Antibody Fv variants against a bacterial GIY-YIG domain protein

The binder, an antibody Fv, covers a mostly helical stretch of a bacterial GIY-YIG domain-containing protein. This surface mixes arginines with aromatic and polar side chains and runs into a short loop. Nothing here has been tested at the bench, so all structures and effects on binding are a model's predictions.

Target sequence: MAAWVYIVANRKFGAIYVGSTSNLVRRVWQHKNEFVPSFTQEHHCHLLVHFEEHQDIYRAMQRERNVKHWIRDWKDALIEKDNPEWDDLYHLITR

Starting design: VH: EVQLEQSGAELMKPGASVKISCKATGYSLTEHAMEWIKQRPGHSLEWIGEIEPKHGLIYYNEKVKGKVTFTADASSNTAYMQLSSLTSEDSAVYYCARMDDALGYWGQGTTLTVSS VL: DIELTQSPATLSVTPGDSVSLSCRASQSAGYALHWYQQKSHESPRLLIKYAFQLESGIPSRFSGSGSGTDFTLSINSVETEDFGVYFCQQTQDLPLTFGGGTKLDIK

Modelled complex:
């Protein structure tokens, strides 16, 4: 069963949050509607700026742990590899 | 202060089962995943697997599938590992360790001796 | 699986010497490589996380470097309390794996 690691942000170079989920569309929708309490709600992280698929939730969770502990420059580089302007990618996962 | 206290040493016969406990203090067991690690004398550390109690997610190393069972009891804040069908190859020290970014908090270890 | 090969297997040093311990991965571990010290009859102790991040309470004579497949733990001016076995561990991919260890003996 596929799973995802994702990054949401409030703006380019802004606050970011790294998460994992078995349902990417629902989880990002929850962030956009601020149904996920904590950091993302406090900082209004609504832009899906990065996502990646993994073969199961266990590998996604391990990747999430690793990415969360990267220095900020590495997280920014991960986003910018395929999304240099930090565009909201939500339209890519809803079609 | 975060502390993991494991149950005491076990002397067992082949074919038996044993249940090793790991009691967490200083945090709720449901807040972090718990890893189990095996160390035979003169050998390196071997990862047995992980229990993530909040979501009930359990991952076993393929090498130990069918040998081990992880459970957790939130009311006693205790994680458990059961080993079945014991053989001399199961003689080792077993550790629980809390996963955060790495394994920063370890139990004191539980020595299991399986003698025929 | 990512296999970790540590070298040397045993290293004998005089207190005050500086040493480097090697950990090589069979495929990239990125920065998800951690170092532990285990003294006789004790649980492992985390020293370095994510290749180079010193854990709180660990003396500054310990440092880590590397990424990908080649990682190094350095001890600047070894002290008698540093005697023990050092393990590397990767958390890049499942199953999580440990290296075989390097035994540091005080000469």
């Amino acid at each position: 069963m596929a799973a995802w690691v994702y990054i949401v942000a409030n703006r380019k170079f802004g606050a970011i949050y790294v998460g994992s989920t078995s349902n990417l569309v629902r989880r990002v929708w929850q962030h956009k509607n601020e149904f996920v309490p904590s950091f993302t709600q406090e900082h209004h992280c609504h832009l899906l700026v990065h996502f990646e698929e993994h073969q199961d939730i266990y590998r996604a969770m391990q990747r999430e742990r690793n990415v969360k502990h990267w220095i900020r420059d590495w997280k920014d580089a991960l986003i910018e590899k395929d999304n240099p302007e930090w565009d909201d990618l939500y339209h890519l996962i809803t079609r | 202060e975060v502390q993991l206290e494991q149950s005491g040493a076990e002397l067992m016969k082949p074919g038996a089962s044993v249940k090793i406990s790991c009691k967490a203090t200083g945090y709720s067991l449901t807040e972090h995943a718990m890893e189990w690690i095996k160390q035979r004398p003169g050998h390196s550390l071997e990862w047995i697997g992980e229990i993530e109690p909040k979501h009930g997610l359990i991952y076993y190393n393929e090498k130990v599938k069918g040998k081990v069972t992880f459970t957790a009891d939130a009311s006693s804040n205790t994680a458990y590992m059961q080993l079945s069908s014991l053989t001399s190859e199961d003689s080792a020290v077993y550790y629980c360790a809390r996963m955060d970014d790495a394994l920063g908090y370890w139990g004191q270890g539980t020595t299991l001796t399986v003698s025929s | 699986d990512i296999e970790l090969t540590q070298s040397p297997a045993t290293l004998s040093v005089t207190p005050g010497d500086s040493v480097s311990l090697s950990c090589r991965a069979s495929q990239s571990a990125g920065y998800a490589l951690h170092w532990y010290q285990q003294k006789s009859h004790e649980s492992p102790r985390l020293l370095i996380k994510y290749a180079f991040q010193l854990e709180s309470g660990i003396p500054s004579r310990f440092s880590g470097s590397g990424s990908g497949t080649d990682f190094t733990l350095s001890i600047n001016s070894v002290e008698t309390e540093d005697f023990g076995v050092y393990f590397c561990q990767q958390t890049q991919d499942l199953p999580l794996t440990f290296g075989g260890g390097t035994k540091l003996d005080i000469k």

Numbering is sequential along each chain and follows no antibody scheme. Binder residues are marked heavy or light, and unmarked residues belong to the target.

At the start, heavy CDR-H2 lies against I57, Y58 and M61, with heavy E50 forming a salt bridge to R65. CDR-H3 touches R65 and H69. Light CDR-L3 meets Y58, R59, Q62 and N66, while CDR-L1 and CDR-L2 reach W74. Each variant is made from, and compared with, the best design so far, called the working design.

Variant 1. Light D93Y replaces a CDR-L3 aspartate that forms a salt bridge with R59. The calculation strongly disfavors it. No reliable pose emerges, so the tyrosine's contacts cannot be read. Losing the negative charge opposite the arginine is a likely cause, though the added bulk could also matter.

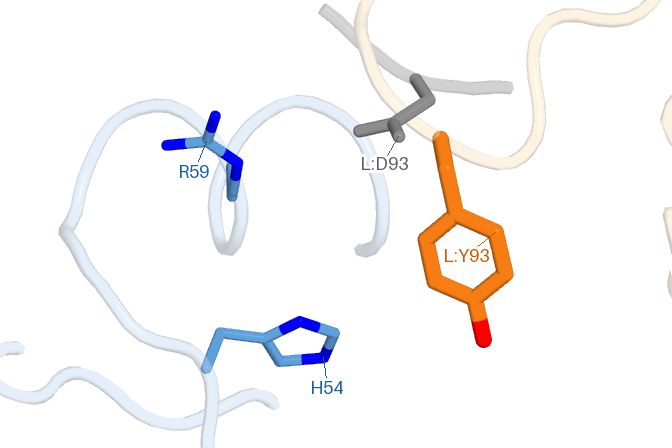
Light D93Y with target H54 and R59, with the old side chain in gray, the new one in orange and target residues in blue. These views use one predicted model apiece and draw its polar contacts as dashes; the text counts only contacts that most of the models share.

Variant 2. Heavy Y59E changes a CDR-H2 tyrosine that rests against Y58 and hydrogen-bonds to R59. This is heavily disfavored, and the model cannot place the binder with any certainty. Glutamate could in principle pair with R59, but it probably cannot replace the broad ring surface that meets Y58.

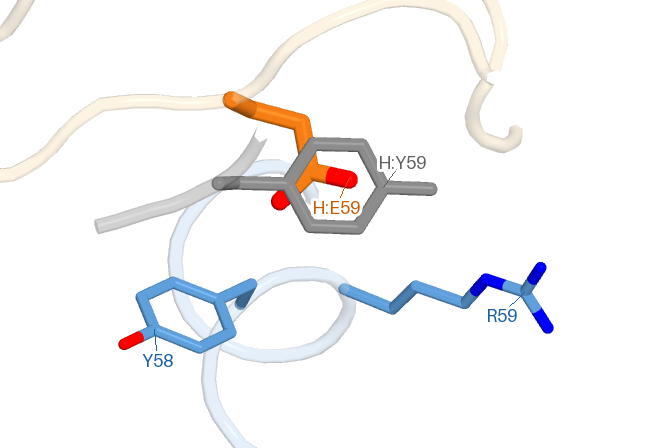
Heavy Y59E with target Y58 and R59.

Variant 3. Light L94G removes the CDR-L3 side chain that lies against Y58 and R59. The variant is disfavored by the calculation. Glycine keeps no consistent contact, and the binder shifts. Heavy E50 gives up its R65 salt bridge to touch and hydrogen-bond with Y58, and heavy Y59 gains a hydrogen bond to D56. Heavy L57 leaves M61, and heavy I58 loses its backbone bond to Y58. The leucine appears to help hold both chains in register.

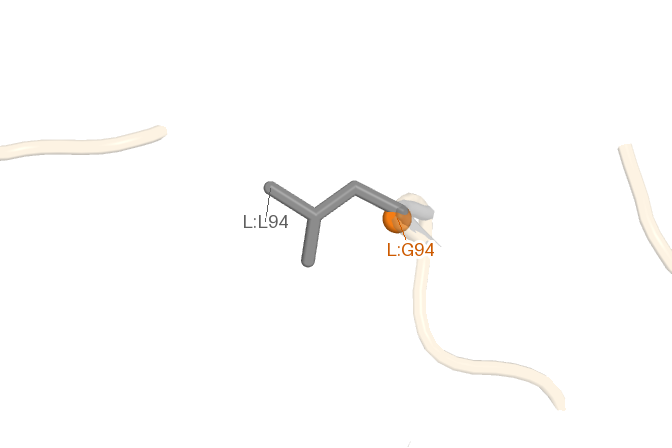
Light L94G, with the old binder superimposed on the variant's pose.

Variant 4. Heavy I58T + light Y31P alters a CDR-H2 residue whose backbone hydrogen-bonds to Y58 and a CDR-L1 tyrosine that touches W74. The calculation is essentially indifferent, and the pair is not kept. Threonine retains the backbone bond, which needs no particular side chain, and proline still meets W74. Both positions may be tolerant, although opposing effects could have cancelled.

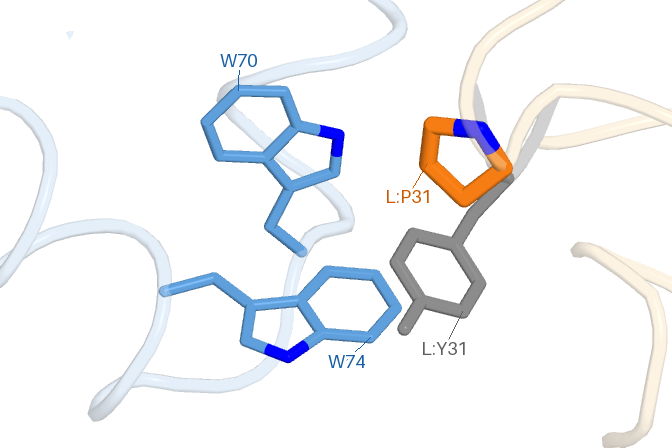
Light Y31P with target W70 and W74.

Variant 5. Light D93S puts a small, neutral, polar residue in place of the salt-bridge partner of R59. It is strongly disfavored, with no dependable model of the complex. Since serine adds no bulk, the missing charge becomes the likelier explanation for both this result and that of light D93Y.

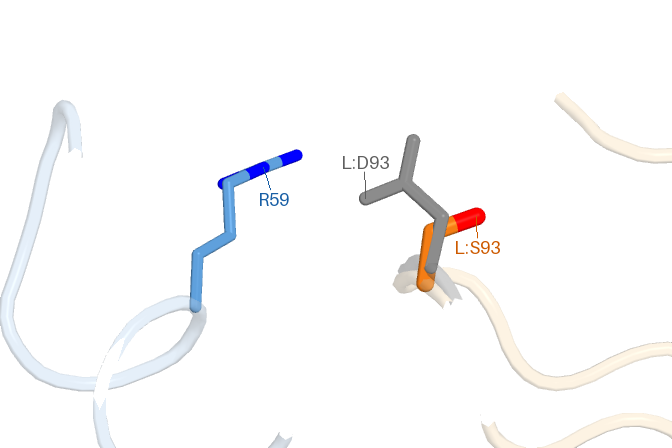
Light D93S with target R59, the variant overlaid on the working design's pose.

Variant 6. Heavy D101E + light T91N lengthens the CDR-H3 aspartate that touches H69 and replaces a CDR-L3 threonine. That threonine hydrogen-bonds to Q62 and N66 through its backbone and to N66 through its side chain. The calculation disfavors the pair by a wide margin and gives no trustworthy pose. These modest chemical changes may upset a close fit, but neither can be blamed individually.

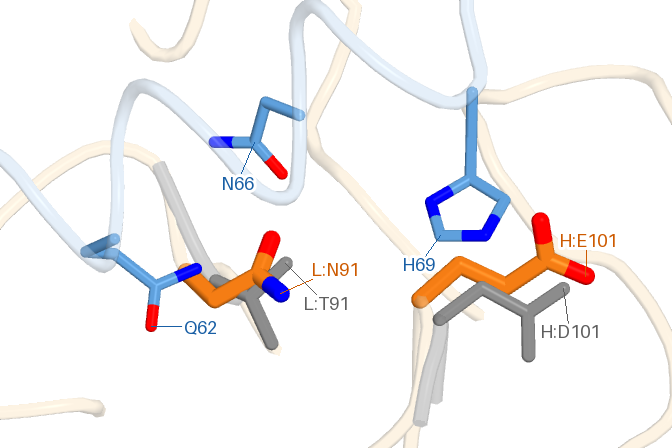
Heavy D101E + light T91N with target Q62, N66 and H69.

Variant 7. Light D93I offers R59 a branched hydrocarbon in place of its salt-bridging aspartate. Again the replacement is strongly disfavored and the binder's placement is uncertain. Aromatic, small polar and aliphatic residues all fare alike here, which points to the carboxylate they all lack.

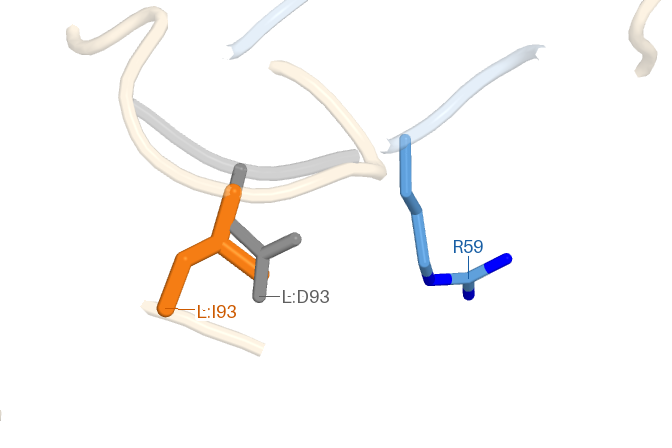
Light D93I with target R59.

Variant 8. Light F52I swaps the CDR-L2 phenylalanine that lies on W74 for a smaller nonpolar residue. The calculation favors it, and it enters the working design. Isoleucine still touches W74, while light Y31 now reaches W70 and light Y50 reaches W70 and W74. The more compact side chain may let its neighbors settle closer to the tryptophans.

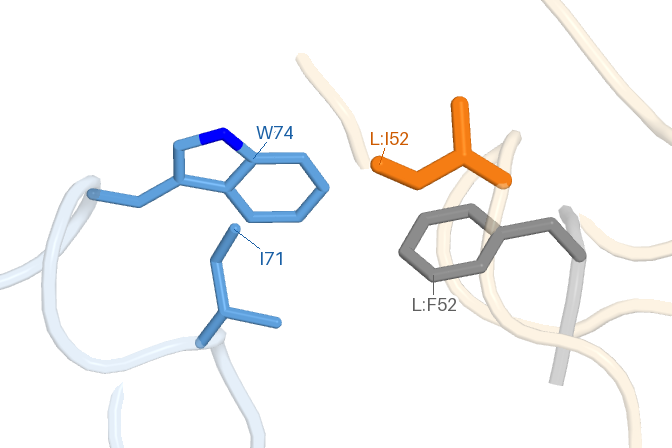
Light F52I with target I71 and W74.

Variant 9. Heavy A33Y + heavy Y59D enlarges a CDR-H1 alanine that only grazes R65 and replaces the tyrosine resting on Y58. The combination is heavily disfavored and yields no credible pose. Losing the ring at heavy 59 could be enough, as heavy Y59E suggests. Crowding near R65 is also possible, but heavy A33Y is not tested alone.

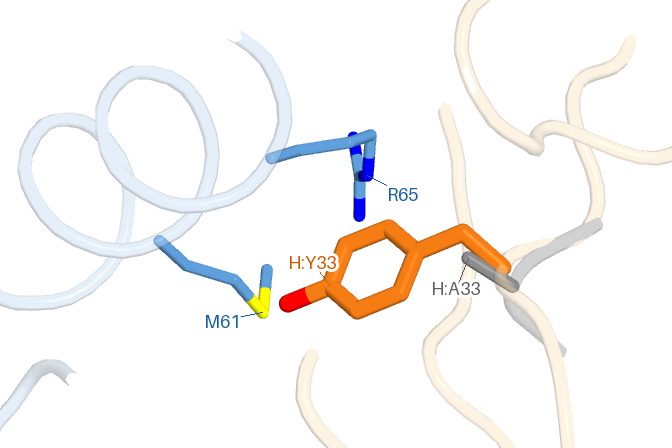
Heavy A33Y with target M61 and R65, the variant overlaid on the working design's pose.

Variant 10. Heavy E52Y replaces a CDR-H2 glutamate that lies against M61. This one is disfavored. Tyrosine keeps the M61 contact and adds a hydrogen bond to R65, while light Y50 loses touch with W74. The contacts do not clearly explain the result, though giving up a negative charge near R65 may cost more than the new bond returns.

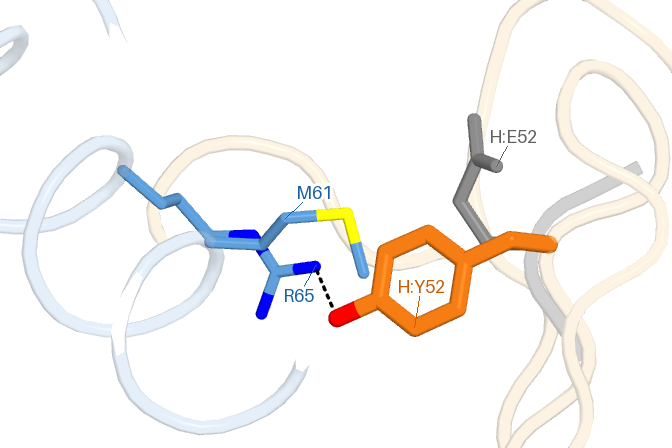
Heavy E52Y with target M61 and R65.

Variant 11. Light Q53Y changes a CDR-L2 glutamine that brushes H69, I71 and W74. The calculation disfavors the replacement. The new ring does rest against I71 and W74, so the contacts alone leave the result unexplained.

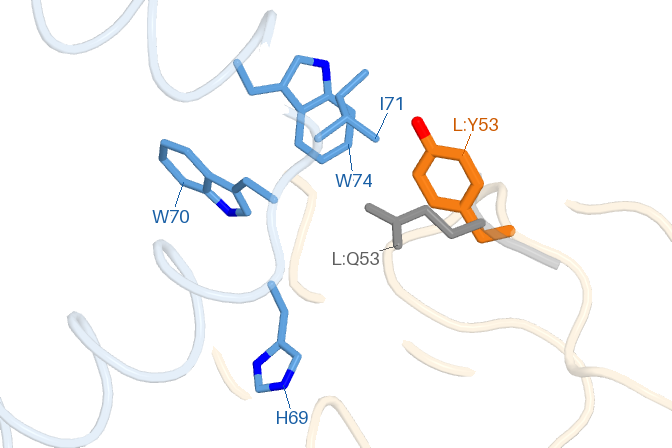
Light Q53Y with target H69, W70, I71 and W74.

Variant 12. Light T91I + light D93W replaces the threonine bonded to Q62 and N66 together with the aspartate paired with R59. Both go unkept, as the variant is strongly disfavored and has no reliable pose. Loss of the salt bridge could account for this by itself, so the cost of removing the threonine hydroxyl remains unknown.

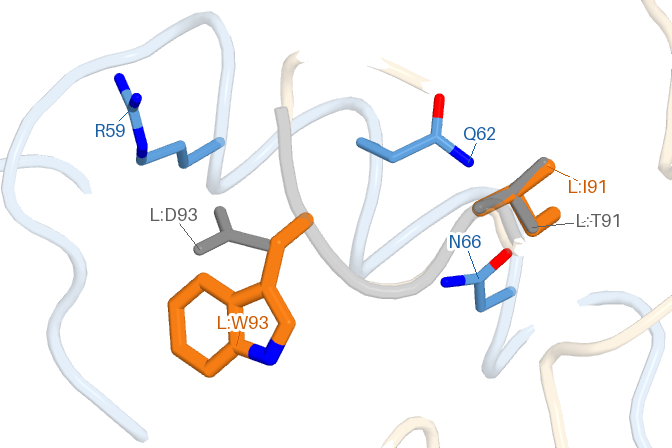
Light T91I + light D93W with target R59, Q62 and N66, the variant overlaid on the working design's pose.

Variant 13. Light Y31H + light Q92E alters the tyrosine that now touches W70 and W74 and a CDR-L3 glutamine in slight contact with N66. The pair is favored by the calculation, and both replacements join light F52I in the working design. Histidine keeps contact with the tryptophans, and glutamate lightly touches R63 and N66. An acid near R63 plausibly helps, but the gain cannot be assigned to either replacement.

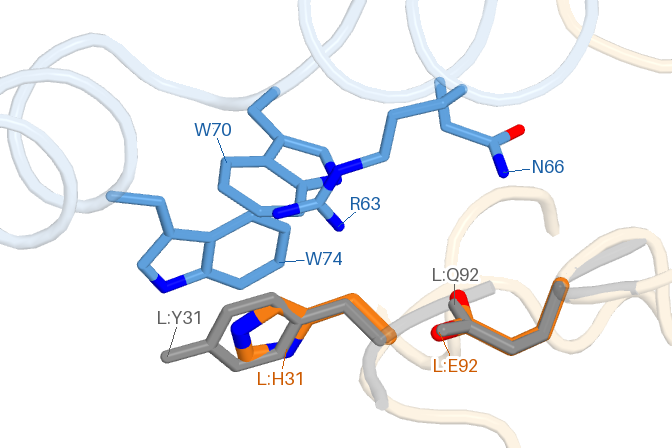
Light Y31H + light Q92E with target R63, N66, W70 and W74.

Variant 14. Light A32T enlarges a CDR-L1 alanine that just reaches N66. The calculation disfavors it. Threonine sits against N66 without forming a hydrogen bond to the target. Its branched side chain may crowd this polar spot with little in return.

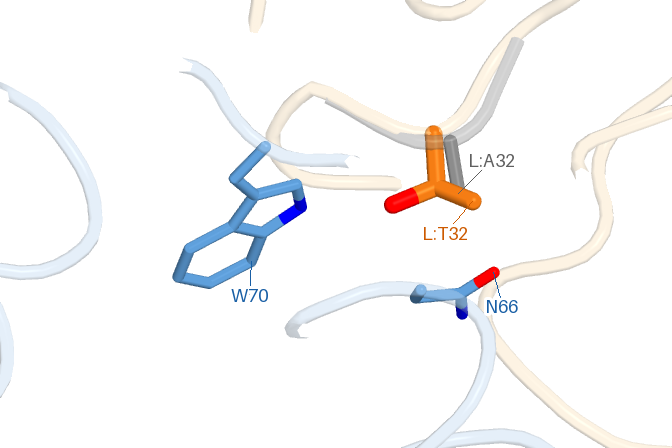
Light A32T with target N66 and W70.

Variant 15. Light A32D places a carboxylate at the same alanine on the edge of N66. This is favored and is carried forward. Aspartate lies against N66 and hydrogen-bonds to both N66 and W70. Light Q53 gains a hydrogen bond to the backbone of H69, while light T91 loses its backbone bond to Q62. Set beside threonine, the result suggests that the position rewards well-placed acceptors for the asparagine amide and tryptophan NH more than it rewards filling space.

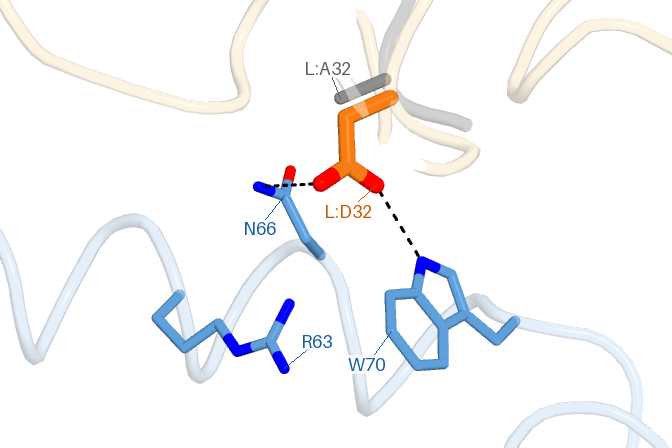
Light A32D with target R63, N66 and W70.

The best design overall combines light Y31H + light A32D + light F52I + light Q92E with an unchanged heavy chain. The calculation favors it greatly over the start and places its interface with confidence. In this model light E92 forms a salt bridge with R63, the light L94 backbone hydrogen-bonds to R59, and light L96 touches Q62.

Final design: VH: EVQLEQSGAELMKPGASVKISCKATGYSLTEHAMEWIKQRPGHSLEWIGEIEPKHGLIYYNEKVKGKVTFTADASSNTAYMQLSSLTSEDSAVYYCARMDDALGYWGQGTTLTVSS VL: DIELTQSPATLSVTPGDSVSLSCRASQSAGHDLHWYQQKSHESPRLLIKYAIQLESGIPSRFSGSGSGTDFTLSINSVETEDFGVYFCQQTEDLPLTFGGGTKLDIK

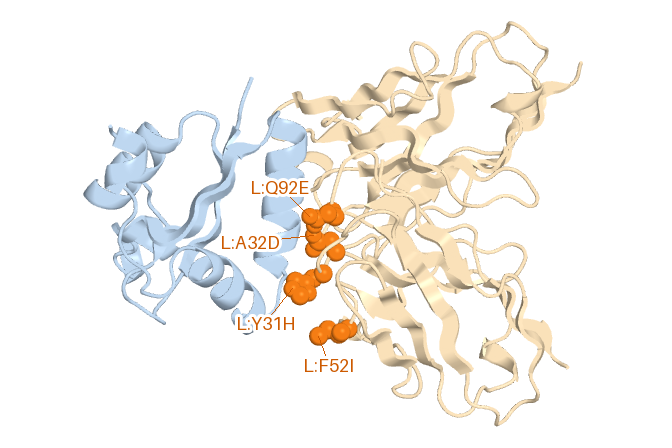
The final complex, with the target in pale blue, the binder in pale orange and side chains that differ from the start as orange spheres.

The predictions favor a binder that meets this target's arginines with acids. The clearest case is light D93 opposite R59, with heavy E50 at R65 and light E92 at R63 fitting the pattern. Around Y58 they favor substantial ring or hydrocarbon surface, as heavy Y59 and light L94 supply. N66 and W70 suit hydrogen-bond partners, notably aspartate at light 32, with light Y50 and light T91 also bonded to N66. At W74, a compact nonpolar residue at light 52 is preferred to phenylalanine, and histidine fits at light 31.

The predictions argue against a neutral residue at light 93, an acid at heavy 59 and glycine at light 94. They also disfavor tyrosine at heavy 52 or light 53 and threonine at light 32, even though each of those adds contact with the target.